A helix running beside a strand poses a mixed chemical problem for a binder. Nonpolar side chains need covering, charged and polar ones need partners, and the exposed strand backbone offers hydrogen bonds only to a chain that lies in register with it. Such a site, on the bacterial cobalamin biosynthesis protein CbiX, was the target of this nanobody.

Target sequence: MSLPHIILAAHGSRRTESNQEVRRLAEQLGAGLDGAQVRAAFLEFEKPTIADALHACGREGAESVMVVPYFLTAGRHVTHDLPAVIAETMQKHPQVKVRLLPHLGAFTDLSQLLLGRLFTTLGTPQTRQFALR

Starting nanobody: QVQLQESGGGLVQAGGSLRLSCAVSGSNFRPISMDWYRQAPGKQRELVASLNYKGEEYYADSVKGRFTITRDNAKNTVYLQMNSLKPEDTAVYYCHALLALLGEDLFFQSYWGQGTQVTVSS

Modelled complex:
Amino acid sequence: MSLPHIILAAHGSRRTESNQEVRRLAEQLGAGLDGAQVRAAFLEFEKPTIADALHACGREGAESVMVVPYFLTAGRHVTHDLPAVIAETMQKHPQVKVRLLPHLGAFTDLSQLLLGRLFTTLGTPQTRQFALR
Amino acid sequence: QVQLQESGGGLVQAGGSLRLSCAVSGSNFRPISMDWYRQAPGKQRELVASLNYKGEEYYADSVKGRFTITRDNAKNTVYLQMNSLKPEDTAVYYCHALLALLGEDLFFQSYWGQGTQVTVSS
């Protein structure tokens, strides 16, 4: 079985450094997934667009694509724009299966991640055990 | 558990009409597009008509003005009304659906029906 293609989907920014943070995260994810193809892609202001990345996956013969929304909250981009771009683009690549993950704020362990950071900043060893789960 | 079930094919004389139906069974999905393809013997499968979730319609040039795609959202069923049929419309007609499966993730996947034969005699 081939590894899925992964699209790290972000809003995009006119500020280049912001987009480079997303690209760097995509590289780190690819390295952590044993060299899986992880692409950064953007809704606005930066290339490739989400549609461009999905088209590239289709042209490369991908069987499946996983889209990871790099958004903290479920605003219009998460609830409408990403699903819409995927729906429109997949009409051109119906052979590809696309899984759209929840946004970061929907992960049940986000609060545990933030608590871990807060407890580390507060500096007591007893509170670190809370974050290890 | 999603299944597509086609019906309405058959033999008809040139100039006649047929209405094809494709029902999508199952739960926890949203249709993204519902499409009709056809494949004549020795030819590649071709898109005939499409209807997406925004209500946008597409028709192949060979069927424009003769075929109409509609849907009944309450029944998750798409129809292809085929009028003024010609012998060159003879083919197996396939229903195809691109669905978004609902769950923690949103999963976009296509499904095909088994096909229904349409034969237009001269």
């Amino acid at each position: 079985m081939s590894l899925p293609h992964i699209i790290l989907a972000a809003h995009g920014s006119r500020r280049t450094e912001s987009n480079q943070e997303v690209r760097r995260l995509a590289e780190q994810l690819g390295a952590g997934l044993d060299g899986a193809q992880v692409r950064a892609a953007f809704l606005e202001f930066e290339k490739p667009t989400i549609a461009d990345a999905l088209h590239a996956c289709g042209r490369e013969g991908a069987e499946s694509v996983m889209v990871v929304p790099y958004f903290l909250t479920a605003g219009r981009h998460v609830t409408h724009d990403l699903p819409a771009v995927i729906a429109e683009t997949m009409q051109k690549h119906p052979q590809v299966k696309v899984r759209l993950l929840p946004h970061l704020g929907a992960f049940t362990d986000l609060s545990q991640l933030l608590l871990g950071r807060l407890f580390t900043t507060l500096g007591t060893p007893q509170t670190r055990q809370f974050a290890l789960r | 558990q999603v299944q597509l079930q086609e019906s309405g094919g058959g033999l008809v004389q040139a100039g006649g009409s047929l209405r094809l139906s494709c029902a999508v069974s199952g739960s926890n999905f949203r249709p993204i597009s519902m499409d009709w393809y056809r494949q004549a013997p020795g030819k590649q499968r071709e898109l005939v008509a499409s209807l997406n979730y925004k209500g946008e319609e597409y028709y192949a040039d060979s069927v424009k003005g003769r075929f109409t795609i509609t849907r009944d959202n309450a029944k998750n069923t798409v129809y292809l009304q085929m009028n003024s049929l010609k012998p060159e419309d003879t083919a197996v007609y396939y229903c195809h659906a691109l669905l978004a499966l609902l769950g923690e993730d949103l999963f976009f996947q296509s499904y095909w029906g088994q096909g229904t034969q349409v034969t237009v005699s001269s």

All structures and outcomes here came from computational predictions of the interface, and none was measured in a laboratory. Residues are numbered sequentially along each chain, not by an antibody scheme.

At the start, the binder's CDR3 lay along the target's strand, with Leu106 and Phe108 forming backbone hydrogen bonds to the target's Leu100 and Val98. The binder's Ile32, Ser33, Lys54 and Leu98 met the neighboring helix. Each variant was made from the best design so far, called the parent, and compared with it.

N28S, in CDR1, was predicted to bind far worse. The binder's Asn28 had no steady contact with the target, yet the serine variant could not be placed with confidence. The contacts did not explain this result.

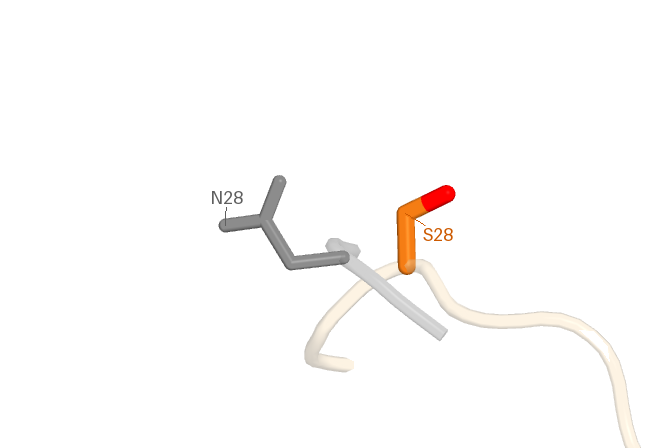
N28S laid onto the parent's pose, with the old side chain in gray and the new one in orange; target residues, blue in these close-ups, are too distant to appear here. Dashes in these pictures mark polar contacts in a single prediction; the description keeps to bonds found in a majority of the models.

For S33G, the predicted effect was strongly negative. Ser33 had rested against the target's Gln91, and with glycine no reliable complex emerged. Removing the side chain may have cost that contact or loosened CDR1.

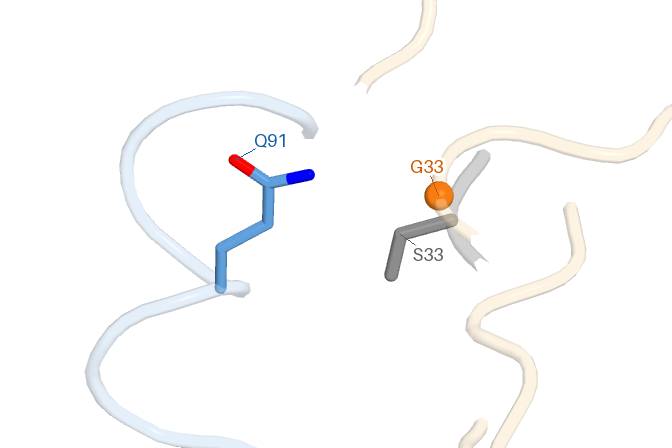
S33G beside the target's Gln91.

S110G was predicted to bind better and became the parent. Ser110 had hydrogen-bonded to the backbone of the target's Pro94, which glycine only grazed. Elsewhere, the binder's Tyr53 gained a hydrogen bond to the target's Glu88, while Phe107 lost its packing against the target's Lys97 and Val98. Glycine's flexibility perhaps let the binder settle more favorably against the helix.

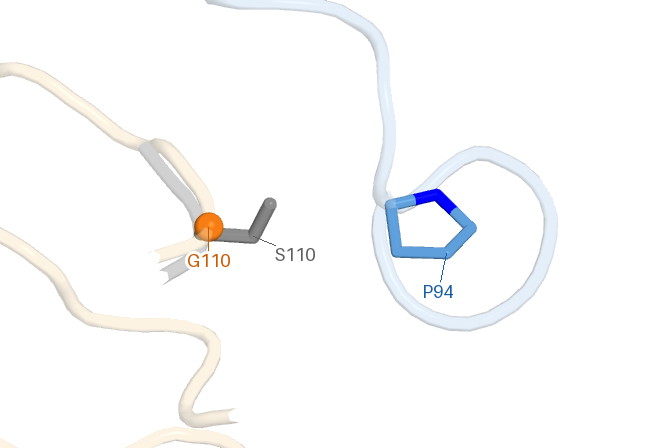
S110G beside the target's Pro94.

With F107S, predicted binding was much worse. Phe107 had packed against the target's Arg99, whereas serine only brushed Val98 and Arg99. Arginine has a hydrocarbon stretch beneath its charged tip, and a small polar side chain probably left that uncovered.

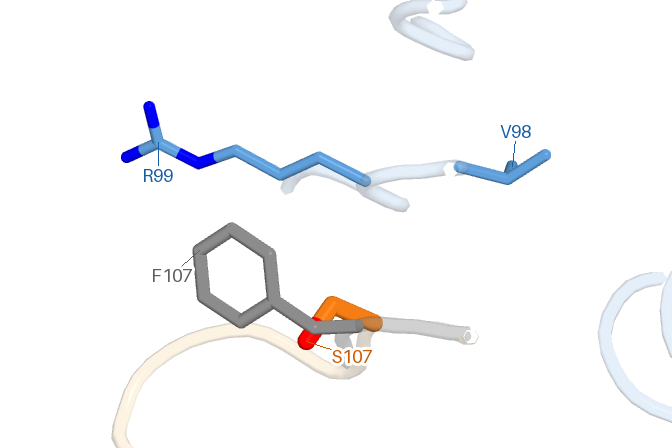
F107S with the target's Val98 and Arg99.

The pair S33I/Q109I had a strongly negative predicted effect. Ser33 had by now only a marginal contact with the target's Gln91, and Gln109 lay against its Lys97. With branched, nonpolar side chains at both positions, the binding mode became uncertain, and neither mutation could be singled out as the cause.

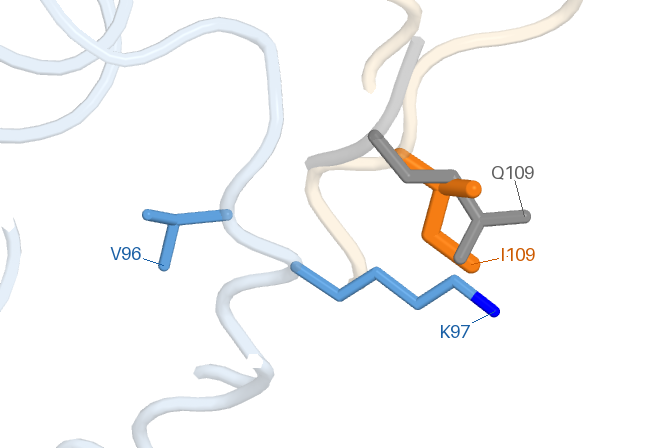
Q109I with the target's Val96 and Lys97.

L98M/D105E was predicted to bind far worse. Methionine kept Leu98's contact with the target's Met90 but exchanged Gln91 for Pro94. Glutamate preserved Asp105's salt bridge to the target's Arg99, but packed against Pro102 instead of Arg99 and Leu101. The binder's Ser33 and His96 gained packing, while Tyr53 lost its hydrogen bond. Together, these chemically conservative substitutions seemed to shift the fit.

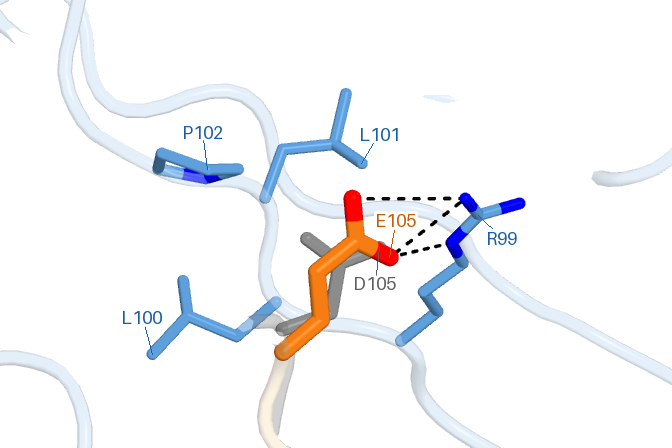
D105E with the target's Arg99, Leu100, Leu101 and Pro102.

The predicted effect of I32V was negative. Ile32 had spanned the target's Ala87 and Gln91, but valine, one carbon shorter, reached only Ala87. The Tyr53 hydrogen bond also disappeared, and renewed packing of Phe107 along the target's strand evidently did not compensate.

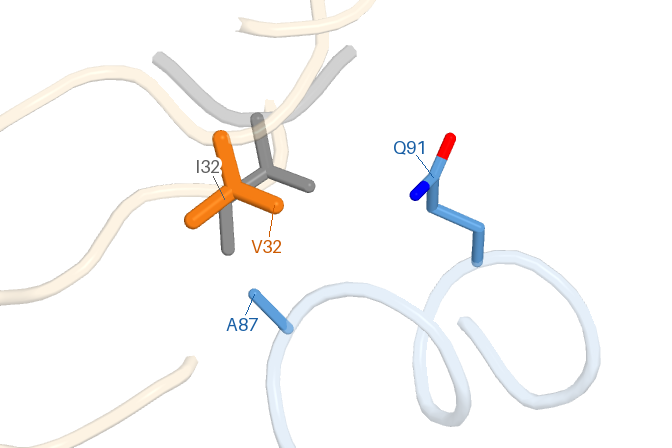
I32V with the target's Ala87 and Gln91.

F107W left predicted binding about the same, and the parent was retained. Tryptophan covered the target's Lys97 as well as Arg99. The position thus had room for a larger ring, although the extra contact brought no clear benefit.

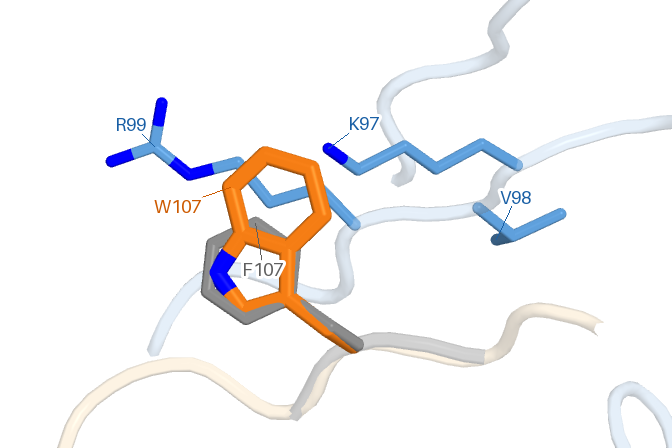
F107W with the target's Lys97, Val98 and Arg99.

L98R was predicted to bind much worse. Leu98 had nestled against the target's Met90 and Gln91, and the arginine variant had no dependable placement. A long, charged side chain was probably a poor match for this largely nonpolar contact.

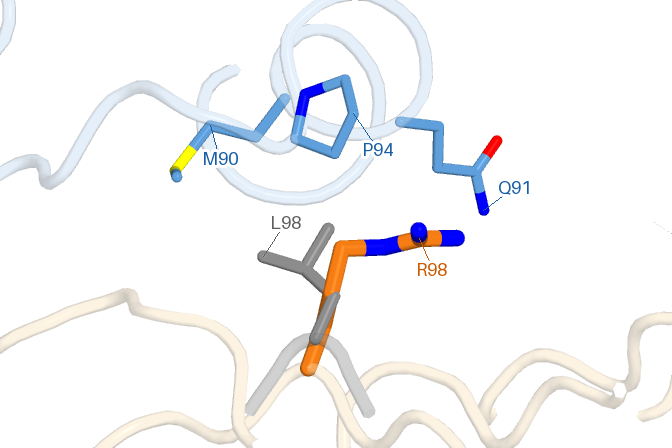
L98R with the target's Met90, Gln91 and Pro94.

For E104P/F107I the predicted effect was positive, and both mutations were carried forward. Pro104, like the glutamate before it, only skimmed the target's Pro102, while Ile107 packed against Lys97 as well as Arg99. Proline may have stiffened the loop, and isoleucine's branched side chain suits an extended backbone. Because they arrived together, neither could take the credit alone.

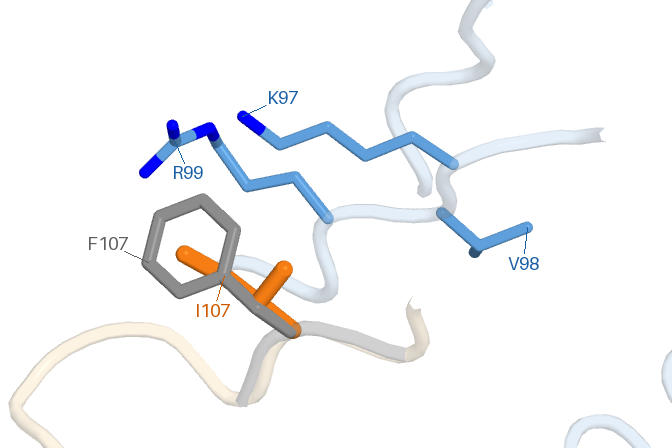
F107I with the target's Lys97, Val98 and Arg99.

I32H had a large negative effect on predicted binding. Histidine retained the contact with the target's Ala87 but not Gln91, and the binder's Asn52 and Leu98 lost their hold on Gln91 too. Phe108 traded packing against the target's Val98 for Met90 and Leu100, and Leu98 picked up Ala87. The flat, polar ring apparently could not stand in for isoleucine's shape.

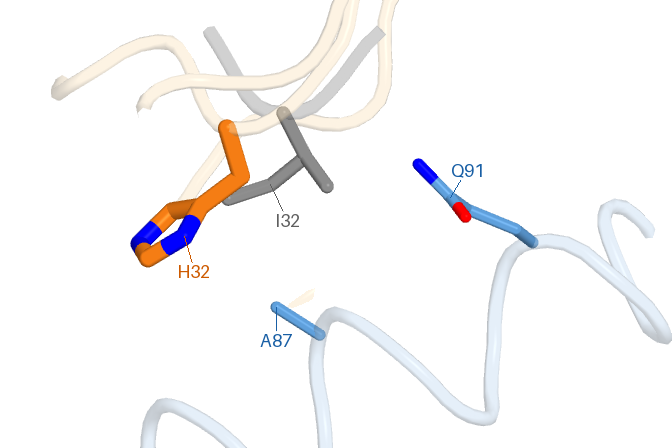
I32H with the target's Ala87 and Gln91.

L106G was predicted to bind far worse. Leu106 had packed against the target's Pro83 and Leu100 while pairing with the Leu100 backbone, and the glycine variant yielded no convincing complex. Glycine can still form backbone hydrogen bonds, so the likely losses were nonpolar packing and the restraint that held the chain in register.

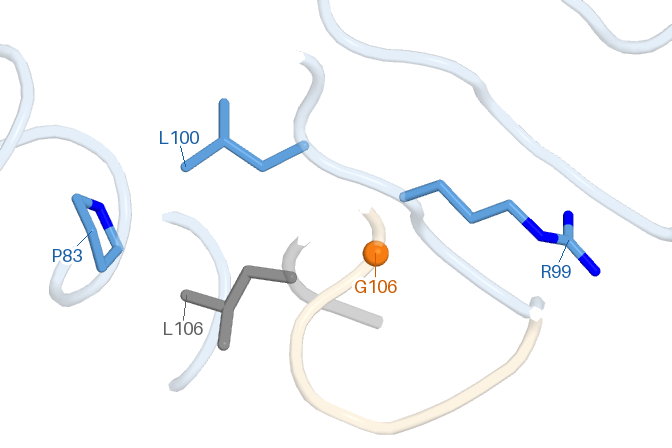
L106G with the target's Pro83, Arg99 and Leu100.

The predicted effect of I107P was also strongly negative. Ile107 had covered the target's Lys97 and Arg99, whereas proline left the binder's position unresolved. Its ring restricts the backbone, and probably distorted the segment between the strand-pairing residues Leu106 and Phe108.

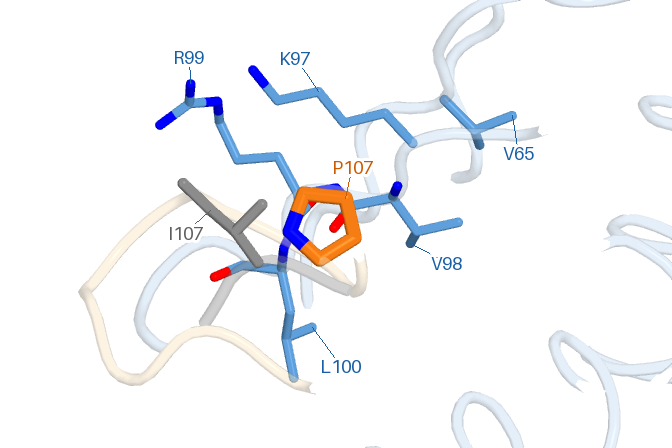
I107P laid onto the parent's pose, with the target's Val65, Lys97, Val98, Arg99 and Leu100.

S33Y/L106F was predicted to bind much worse. Aromatic rings replaced a serine at the edge of the target's Gln91 and a leucine fitted against its Pro83 and Leu100, and no trustworthy arrangement resulted. Crowding was plausible at either position, but the pair did not reveal which.

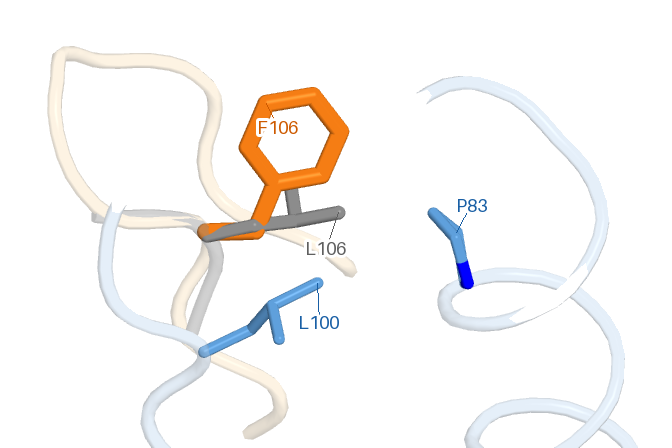
L106F with the target's Pro83 and Leu100.

A100M, in CDR3, had a positive predicted effect and joined the parent. The binder's Ala100 had made no steady contact, while the longer methionine just reached the target's Pro83. It may have extended the nonpolar cover or supported the loop, since so light a contact explained little by itself.

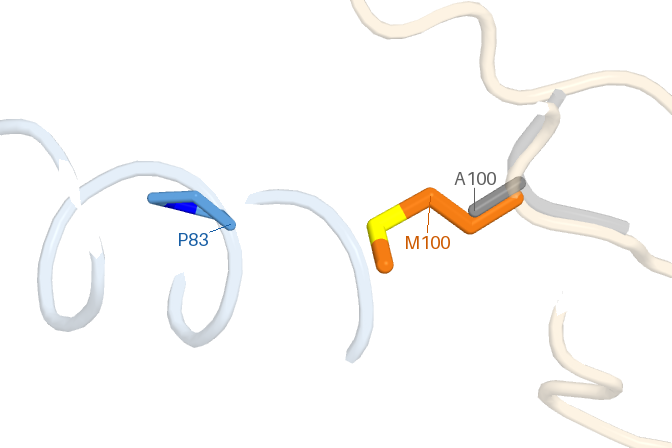
A100M beside the target's Pro83.

N28S, made this time in the updated parent, was predicted to bind about equally well and was not kept. Neither side chain contacted the target steadily, though the binder's Phe108 gained packing against the target's Met90. The contrast with the earlier N28S variant suggested that its effect depended on the rest of the sequence, or that the first prediction had been fragile.

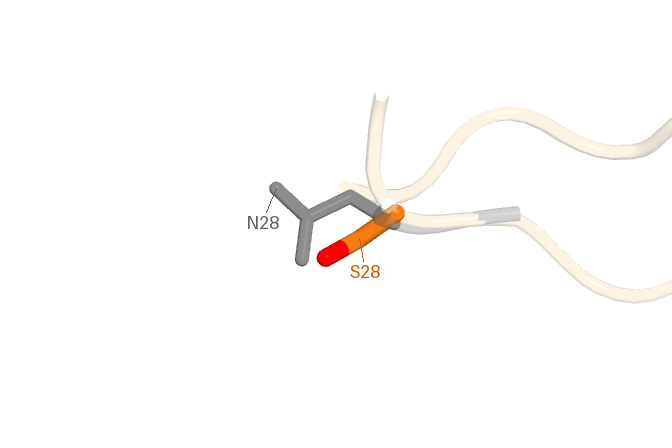
N28S, with no target residue near enough to be drawn.

I32K was predicted to bind worse. Lysine touched the target's Ala87 but missed Gln91, as valine and histidine had. The binder's Asn52 and Leu98 again let go of Gln91, and Leu106 left the target's Pro83. New packing by Leu98 and Phe108 did not offset these losses, which pointed to isoleucine as a support for the fit around Gln91.

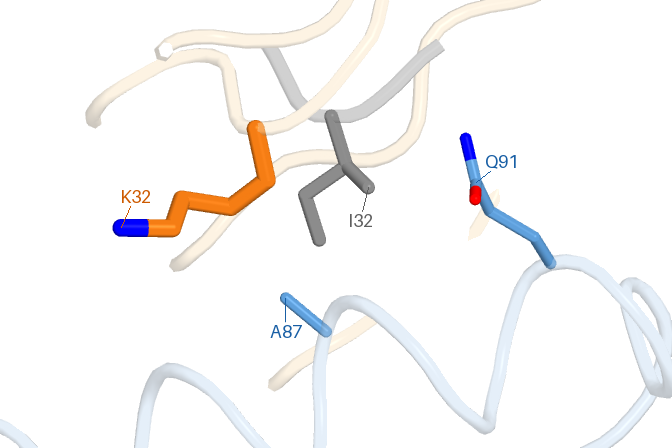
I32K with the target's Ala87 and Gln91.

The best design overall carried A100M/E104P/F107I/S110G. It had a confidently modelled interface and was predicted to bind far better than the starting nanobody.

Final nanobody: QVQLQESGGGLVQAGGSLRLSCAVSGSNFRPISMDWYRQAPGKQRELVASLNYKGEEYYADSVKGRFTITRDNAKNTVYLQMNSLKPEDTAVYYCHALLMLLGPDLIFQGYWGQGTQVTVSS

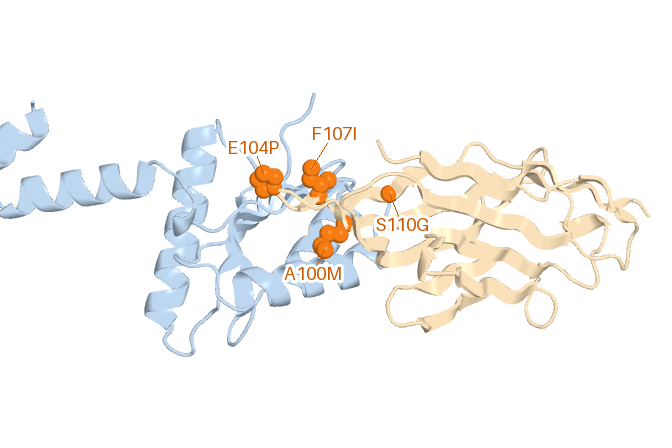
The whole final complex, with the target in pale blue, the binder in pale orange and the side chains that differ from the start as orange spheres.

Along the target's strand, the predictions favored an extended CDR3 paired with the backbone of Val98 and Leu100. The binder's Leu106 and Phe108 supplied that pairing and nonpolar cover reaching the helix at Pro83, Ile86 and Ala87. Between them, position 107 needed a substantial hydrophobic side chain over the target's Arg99. Asp105 supplied that arginine's counter-charge, and Gln109 lay against the target's Lys97.

On the helix, the predictions favored aliphatic side chains of the right shape: the binder's Ile32 across Ala87 and Gln91, and its Leu98 against Met90 and Gln91. Polar partners completed the interface, with Asn52 meeting the target's Gln91, and Tyr53 and Lys54 meeting its Glu88. The gains came within CDR3, from Met100, Gly110 and the combination of Pro104 with Ile107. The predictions argued against glycine at binder positions 33 and 106, serine or proline at 107, arginine at 98, and shorter or polar replacements for Ile32.